Scientist: What surface does this minibinder cover on its target, a DUF1826 domain-containing protein from Alphaproteobacteria?

Target: MQPERSVGVARLIAADLHPGAQRLSRTSLEAGPISLLPRTLEPFILHAIDSIPVAALPCLRLEGTGFSMKAALHGAFIASEFAPDWLADWMSDDIAFLAHLFQDLTGAQTVQVRLEAVDDDGCRRFHADAVHFRLVTTYRGPGTQWISPRALCGRAPASPVSREAIRQLDRGTVAILRGSKGETPERPSLLHRSPPIEGSNIVRLFLAIDDAADHDHSTQEKSHDQ

Starting binder: MIVVDLGILRIAYNFLMEARRASEETARRVAEEVLEDAERYVEELRAAFRAEYGRDPTEEELEALADAVVGFARRFLEEYEAEAR

Predicted starting complex, target first:
């Protein structure tokens, strides 16, 4: 990054700062087919999530905005009694925050939020989602796997990929993936999959957020789960 | 590309949601004040960062935090206006 990191900070205060738009816009996502936003969740939160009985793990799908999402999620979580109230409140806040972030970065007017507990392998084939962008994070269990764009240069998506080319998101890390609706010849989509749960009794709890408008055609719902 | 980690963005988001916990009207007023002049809230943002990280933010971190608050405030007000329609 060439120009000036401190100049960029100074201009955030100064005249050419557009509140949020230049920092949290779709342009920020054009650097590559995946944008990684690392984070480390507090240990007490991770322990609390790991303590939820597998049978009680939530599975839900909601549409809305980050603005409206907190209350809808909280109501669903309280009704399900899957966790202590404080954890339900934390998770609804976190998902609403990520929905806001997704909207700010992509321009989506409404989002679809999916929170899923997965105890099988899901789709083992690397694929691109039929959306413009998708935000993913994993609250419990191993994260989404993806293929380095460098390892895919010029090859078909169905080809076997070496293990060294496969990357995996850390638990809690947020990623925004370009889907097939957002690709151009210059900006390919990202191939990813659910991690194979070969170690037996693993249950993943993962979050996916995407533009609700990407699902408004008559195409069948995909449960492609990540 | 945004260099700021999600923690700074989360502090900014939580700043507005704390106001919203009081009422939707309080959150709207705070968001409007942030868009008018975010620097009026600099000390609150500094304190929120300190509570989360156990240290004061650098000038660069504080500016990123203020920028994030402005971004979320704009989004909040756009949603409020859309629902009023």
């Amino acid at each position: 990054m060439q120009p000036e990191r401190s100049v960029g900070v100074a201009r955030l205060i100064a005249a050419d700062l557009h509140p949020g738009a230049q920092r949290l816009s779709r342009t920020s996502l054009e650097a590559g087919p995946i944008s990684l936003l690392p984070r480390t969740l507090e240990p007490f939160i991770l322990h609390a999530i790991d303590s939820i009985p597998v049978a009680a793990l939530p599975c839900l799908r909601l549409e809305g905005t980050g603005f409206s999402m907190k209350a809808a999620l909280h109501g669903a979580f309280i009704a399900s009694e899957f966790a202590p109230d404080w954890l339900a409140d934390w998770m609804s806040d976190d998902i609403a925050f990520l929905a806001h972030l997704f909207q700010d970065l992509t321009g989506a007017q409404t989002v679809q939020v999916r929170l899923e507990a997965v105890d099988d392998d899901g789709c083992r084939r690397f694929h691109a989602d039929a959306v413009h962008f998708r935000l993913v994070t994993t609250y419990r269990g191993p994260g989404t796997q993806w293929i380095s764009p460098r390892a895919l240069c010029g090859r078909a998506p169905a080809s076997p990929v070496s293990r060294e080319a496969i990357r995996q998101l850390d638990r809690g890390t947020v990623a925004i993936l370009r889907g097939s609706k957002g690709e151009t010849p210059e900006r390919p989509s990202l191939l990813h999959r659910s991690p194979p749960i070969e170690g037996s009794n693993i249950v993943r709890l993962f979050l996916a957020i995407d533009d609700a408008a990407d699902h408004d055609h008559s195409t069948q719902e995909k449960s492609h789960d990540q | 590309m945004i260099v700021v980690d999600l923690g700074i963005l989360r502090i900014a988001y939580n700043f507005l949601m704390e106001a919203r916990r009081a009422s939707e009207e309080t959150a709207r007023r705070v968001a409007e004040e942030v868009l008018e002049d975010a620097e009026r809230y600099v000390e609150e943002l500094r304190a929120a960062f300190r509570a989360e990280y156990g240290r004061d933010p650098t000038e660069e971190e504080l500016e990123a935090l203020a920028d994030a608050v402005v971004g979320f405030a704009r989004r909040f007000l756009e949603e409020y206006e859309a629902e009023a329609r």

Colleague: Mainly a helix bearing Phe97, His100 and Leu101, with nearby Phe67 and a strand containing Leu37. Every structure and effect here is computed, and none comes from measurement.

Scientist: Binder Asn14, in helix 1, has no consistent target contact. How does predicted binding shift, if at all, with Asn14→Asp?

Colleague: Upward, so this becomes the working design. Asp14 lies near target Asp93, hardly an attraction. But the binder moves, bringing its Phe76 against target His100 and its Arg10 away from the like-charged target Arg39, which may explain the gain.

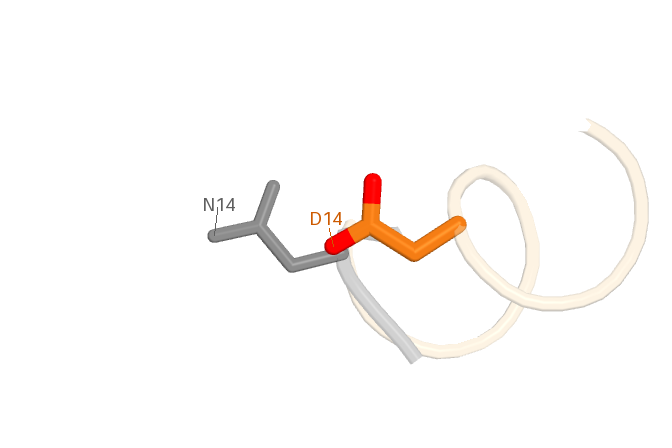
Asn14→Asp, with old side chains gray, new ones orange and target residues blue, though none is near enough to draw here. Only one of the repeated predictions is pictured each time, with dashes for its possible hydrogen bonds; some don't hold up in repeat predictions, and the text doesn't count them.

Scientist: Binder Leu6, in helix 1, rests against target Leu37, Arg39, Phe97 and Val174. How does Leu6→Ala alter the interaction?

Colleague: It is predicted to stay about the same, so we keep Leu6. Alanine retains target Leu37 and Arg39 and adds a backbone hydrogen bond to Pro38, perhaps offsetting the lost hydrophobic contacts.

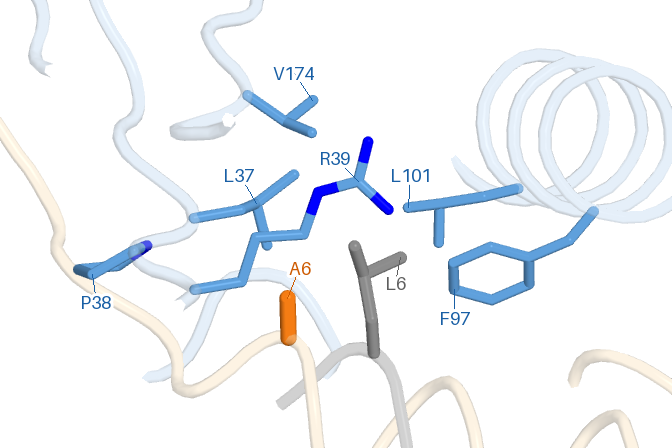
Leu6→Ala beside target Leu37, Arg39, Phe97 and Val174.

Scientist: Binder Arg75, in helix 4, lies against target Gln103. Would Arg75→Lys make binding worse or better?

Colleague: Far worse, in the prediction, and no reliable placement emerges. The charge is unchanged, so arginine's reach or flat guanidinium group may matter.

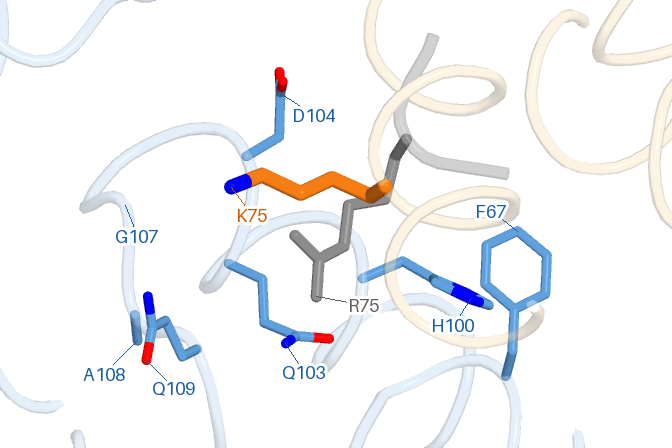
Arg75→Lys near target His100, Gln103 and Asp104.

Scientist: Binder Val4, in the opening loop, contacts target Leu37, while Ala64 in helix 4 grazes target Gln22. Is a candidate with Val4→Gly and Ala64→Leu a weaker or stronger partner?

Colleague: Stronger, by prediction, and both mutations enter the working design. Gly4 only skims target Leu36 to Pro38, and Leu64 brushes target Leu24. The binder's tail rearranges, with Met1 forming a backbone hydrogen bond to target Leu36. Glycine's flexibility might permit that, but neither mutation can be credited alone.

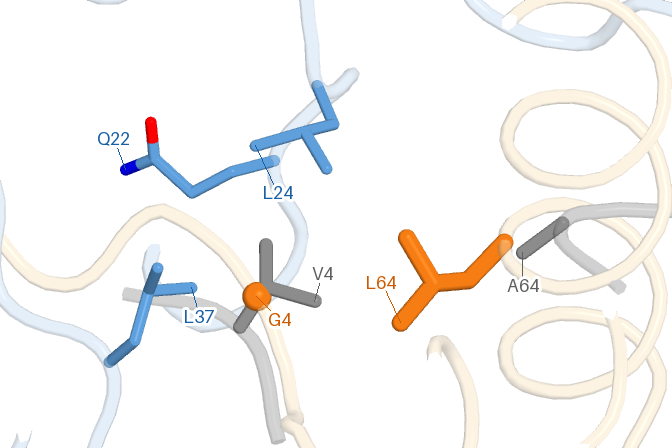
Val4→Gly and Ala64→Leu with target Gln22, Leu24 and Leu37.

Scientist: Glu39, in a binder loop, touches target Gly8 and hydrogen-bonds to its backbone. Would Glu39→His help or hurt?

Colleague: It is expected to hurt. Histidine finds no lasting contact, and binder Phe76 and Tyr80 leave target His100 and Phe67. The carboxylate's hydrogen bond may help hold the binder in position.

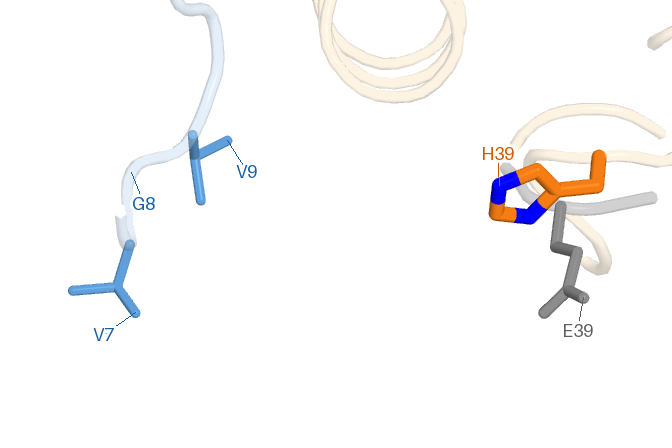
Glu39→His beside target Val7, Gly8 and Val9.

Scientist: Binder Arg10, in helix 1, leans on target Phe97. Does Arg10→Asp favor or disfavor binding?

Colleague: The prediction strongly disfavors it, leaving the binder's placement uncertain. Aspartate is probably too short to cover that ring, and would bring negative charge toward target Asp93 and Asp94.

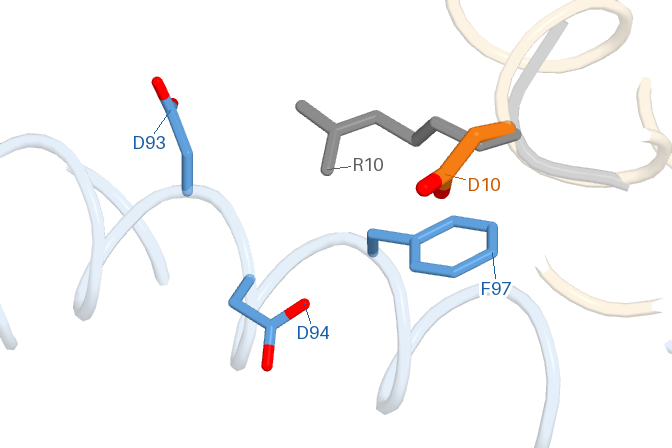
Arg10→Asp, overlaid on the earlier pose, with target Asp93, Asp94 and Phe97.

Scientist: Binder Asp67, in helix 4, lightly touches target Ile13 and Arg23. Which way does binding shift with Asp67→Met?

Colleague: Downward, as modelled. Methionine makes fuller contact with target Arg23, but an acid presumably suits that positive neighbor better.

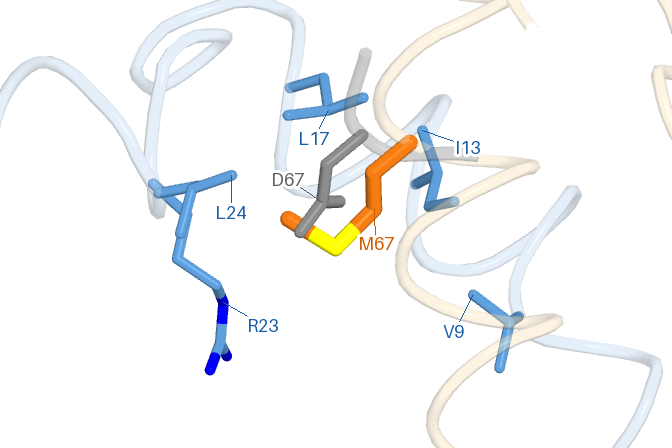
Asp67→Met near target Ile13 and Arg23.

Scientist: Binder Phe72, in helix 4, nestles among target Phe97, His100, Leu101 and Asp104, and Glu39 still bonds to target Gly8. What do Glu39→Ile and Phe72→Lys do together?

Colleague: They greatly diminish the predicted interaction, and no trustworthy pose remains. Isoleucine cannot make the side-chain hydrogen bond, and lysine would put a charge on a largely hydrophobic patch. Either or both could be responsible.

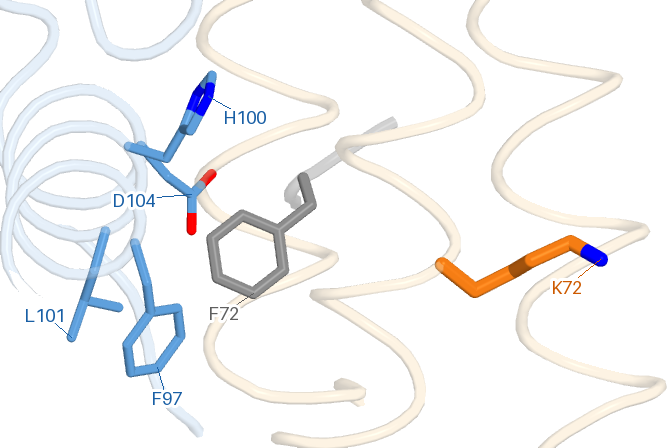
Phe72→Lys, overlaid on the earlier pose, with target Phe97, His100, Leu101 and Asp104.

Scientist: At the tip of the binder's tail, Met1 has that backbone bond to target Leu36. Would Met1→Val be better or worse?

Colleague: Worse for predicted binding. Valine keeps the bond, adds another to target Ile34 and touches Ala31. However, binder Phe76 slips off target His100, so the local gain may cost fit elsewhere.

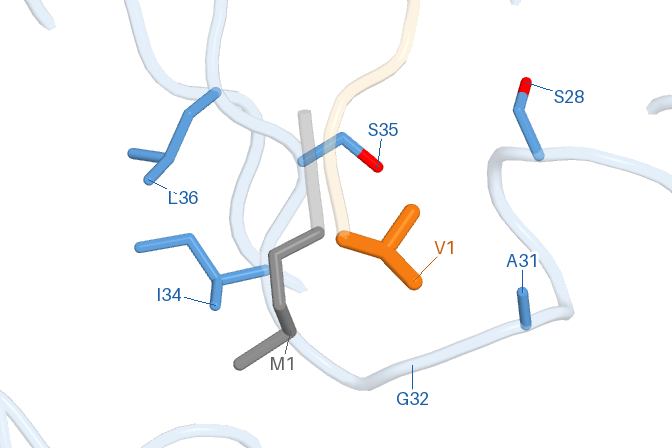
Met1→Val beside target Ala31, Ile34 and Leu36.

Scientist: Binder Val3, also in the tail, contacts target Ser35 and Leu37 and pairs its backbone with Leu36. Arg75 still meets target Gln103. Do Val3→Glu and Arg75→Lys make a weaker or stronger partner?

Colleague: A much weaker one, the prediction suggests. Glu3 merely brushes target Pro38, the tail's bonds to Leu36 go, and Lys75 moves to target Phe67 and His100. Lysine alone was already very costly, so glutamate's share is unclear.

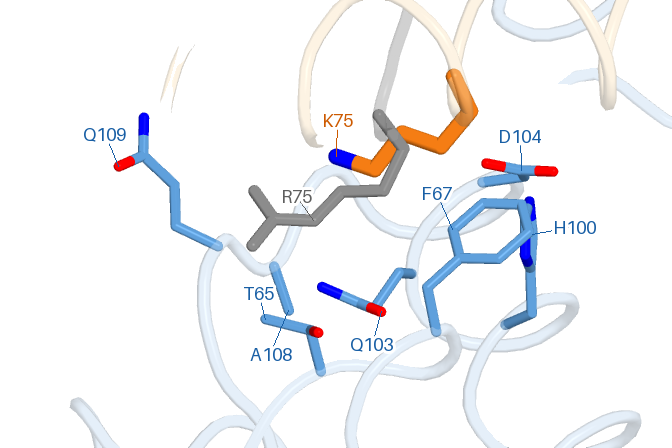
Arg75→Lys with target Phe67, His100 and Gln103.

Scientist: Binder Leu6 still touches target Leu37, Arg39, Phe97 and Val174. Would Leu6→Val help or hurt?

Colleague: It is predicted to hurt badly. Valine touches the same residues, though the binder shifts and its Phe76 loses target His100. Alanine was tolerated earlier, so smaller size is an unlikely explanation. Valine's branching next to the backbone may suit this helix poorly.

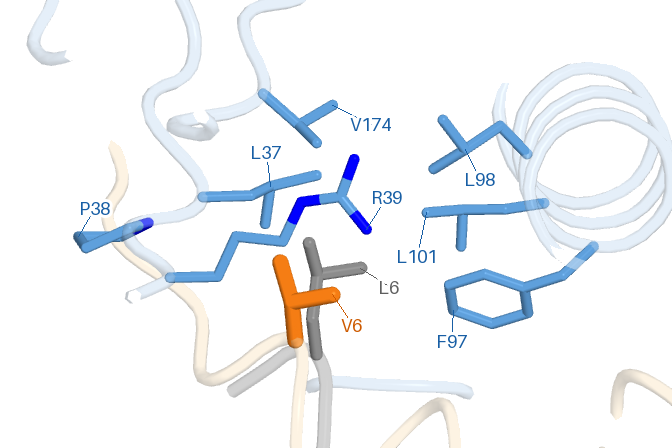
Leu6→Val among target Leu37, Arg39, Phe97 and Val174.

Scientist: Binder Leu62, in helix 4, sits against target Val9. Is Leu62→Asn favorable for binding?

Colleague: It is computed to be highly unfavorable. The binder adopts a different pose, with Asn62 making no consistent contact. A polar amide may lose a hydrophobic foothold or unsettle the binder's own helices.

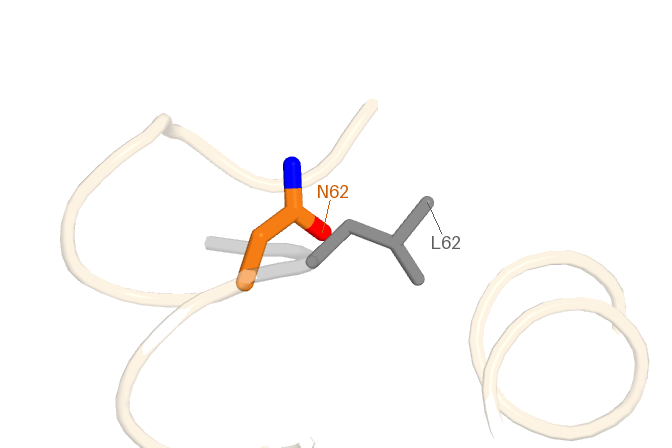
Leu62→Asn, with the old binder overlaid on the new pose and no target residue near enough to draw.

Scientist: In helix 4, binder Phe76 contacts target Phe67 and His100, next to Arg75 on target Gln103. How does binding shift with Arg75→Lys plus Phe76→Ile?

Colleague: Downward, by prediction. Lys75 stays on target Gln103, but Ile76 hardly reaches either ring, and the tail loses contacts. Aromatic packing may be missed, although the contacts don't explain why this drop is milder than with lysine alone.

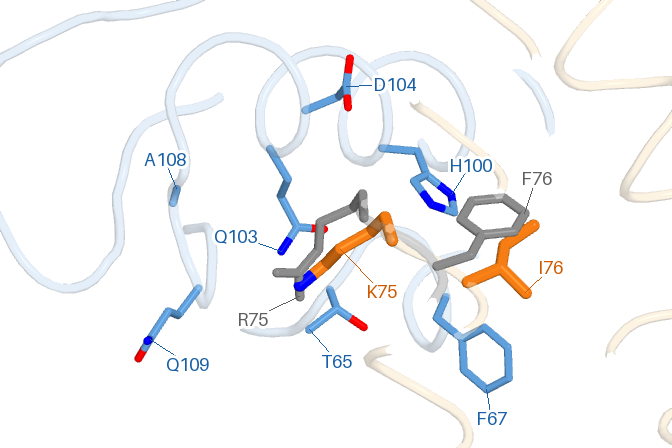
Arg75→Lys and Phe76→Ile near target Phe67, His100 and Gln103.

Scientist: How does Arg75→Trp, replacing that same contact with target Gln103, alter the interaction?

Colleague: The modelled interaction is diminished. Tryptophan settles on nothing, and binder Phe76 and Tyr80 lose their aromatic partners. Neither bulk nor charge alone seems to replace arginine.

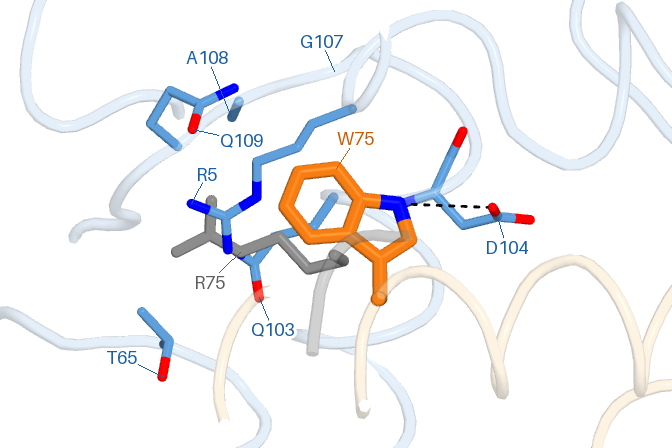
Arg75→Trp near target Gln103 and Asp104.

Scientist: Ala38, in a binder loop, has no regular contact with the target. Would Ala38→Pro make binding worse or better?

Colleague: Better, as predicted, and it joins the working design. Proline makes no steady contact either, but the tail resettles: binder Met1 trades its backbone bond for packing against target Leu36 and Trp146, and Ile2 reaches target Gln22. Proline may stiffen its loop, but the contacts offer no direct explanation.

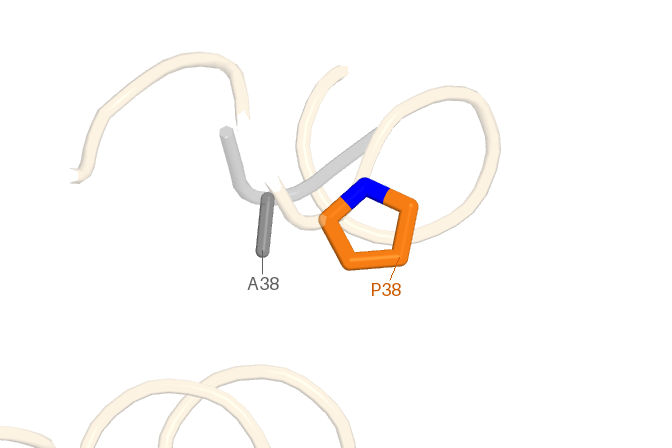
Ala38→Pro, with no target residue near enough to draw.

Scientist: Binder Gly4 now shares a backbone hydrogen bond with target Leu36, and Phe76 lies against target Phe67 and His100. Is a candidate with Gly4→Asn and Phe76→Met weaker or stronger?

Colleague: Far weaker, going by the prediction. Asn4 bonds to the backbone of target Pro38 instead, Met76 keeps only target Phe67, and binder Met1 loses target Leu36 and Trp146. Both tail and aromatic contacts suffer, so I can't single out a cause.

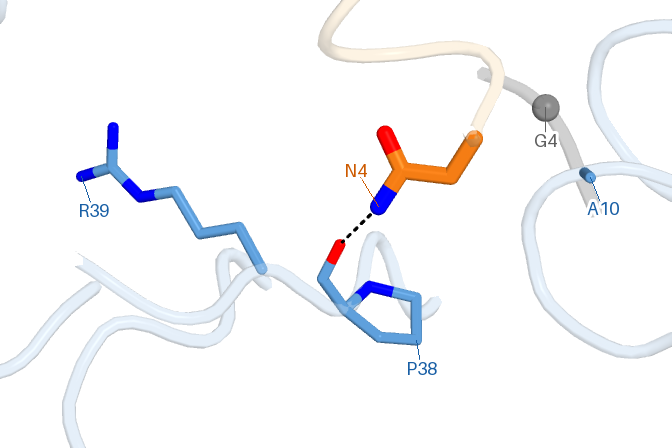
Gly4→Asn near target Pro38 and Arg39, with the old binder overlaid on the new pose.

Scientist: Which design comes out best overall?

Colleague: The one carrying Val4→Gly, Asn14→Asp, Ala38→Pro and Ala64→Leu. It is predicted to bind far better than the start, with a confidently modelled interface.

Final binder: MIVGDLGILRIAYDFLMEARRASEETARRVAEEVLEDPERYVEELRAAFRAEYGRDPTEEELELLADAVVGFARRFLEEYEAEAR

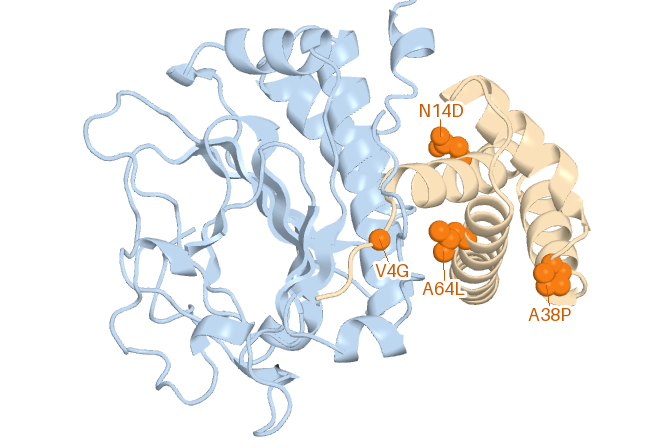
The final complex, with the target pale blue, the binder pale orange and mutated side chains as orange spheres.

Scientist: So what does this target want from a binder?

Colleague: The predictions favor aromatic cover for its central helix and nearby loop: binder Tyr13, Phe72, Phe76 and Tyr80 across target Phe97, His100, Leu101 and Phe67. Binder Phe76 loses target His100 in several weaker candidates, though neither phenylalanine was mutated alone.

They also favor arginine at binder position 10, by target Asp93 and Phe97, and at 75, by target Gln103 and Asp104. Aspartate suits binder position 67, opposite target Arg23. Glutamate is preferred at 39, leucine at 62, and leucine or possibly alanine at 6. The binder's tail should lie along the target strand, with Gly4 bonded to target Leu36 and Met1 reaching target Trp146. Asp14 and Pro38 seem to help indirectly.

They argue against an acid at binder position 10, lysine or tryptophan at 75, valine at 1 or 6, and asparagine at 62. Extra local contacts are no guarantee of better predicted binding, particularly when the aromatic contacts slip.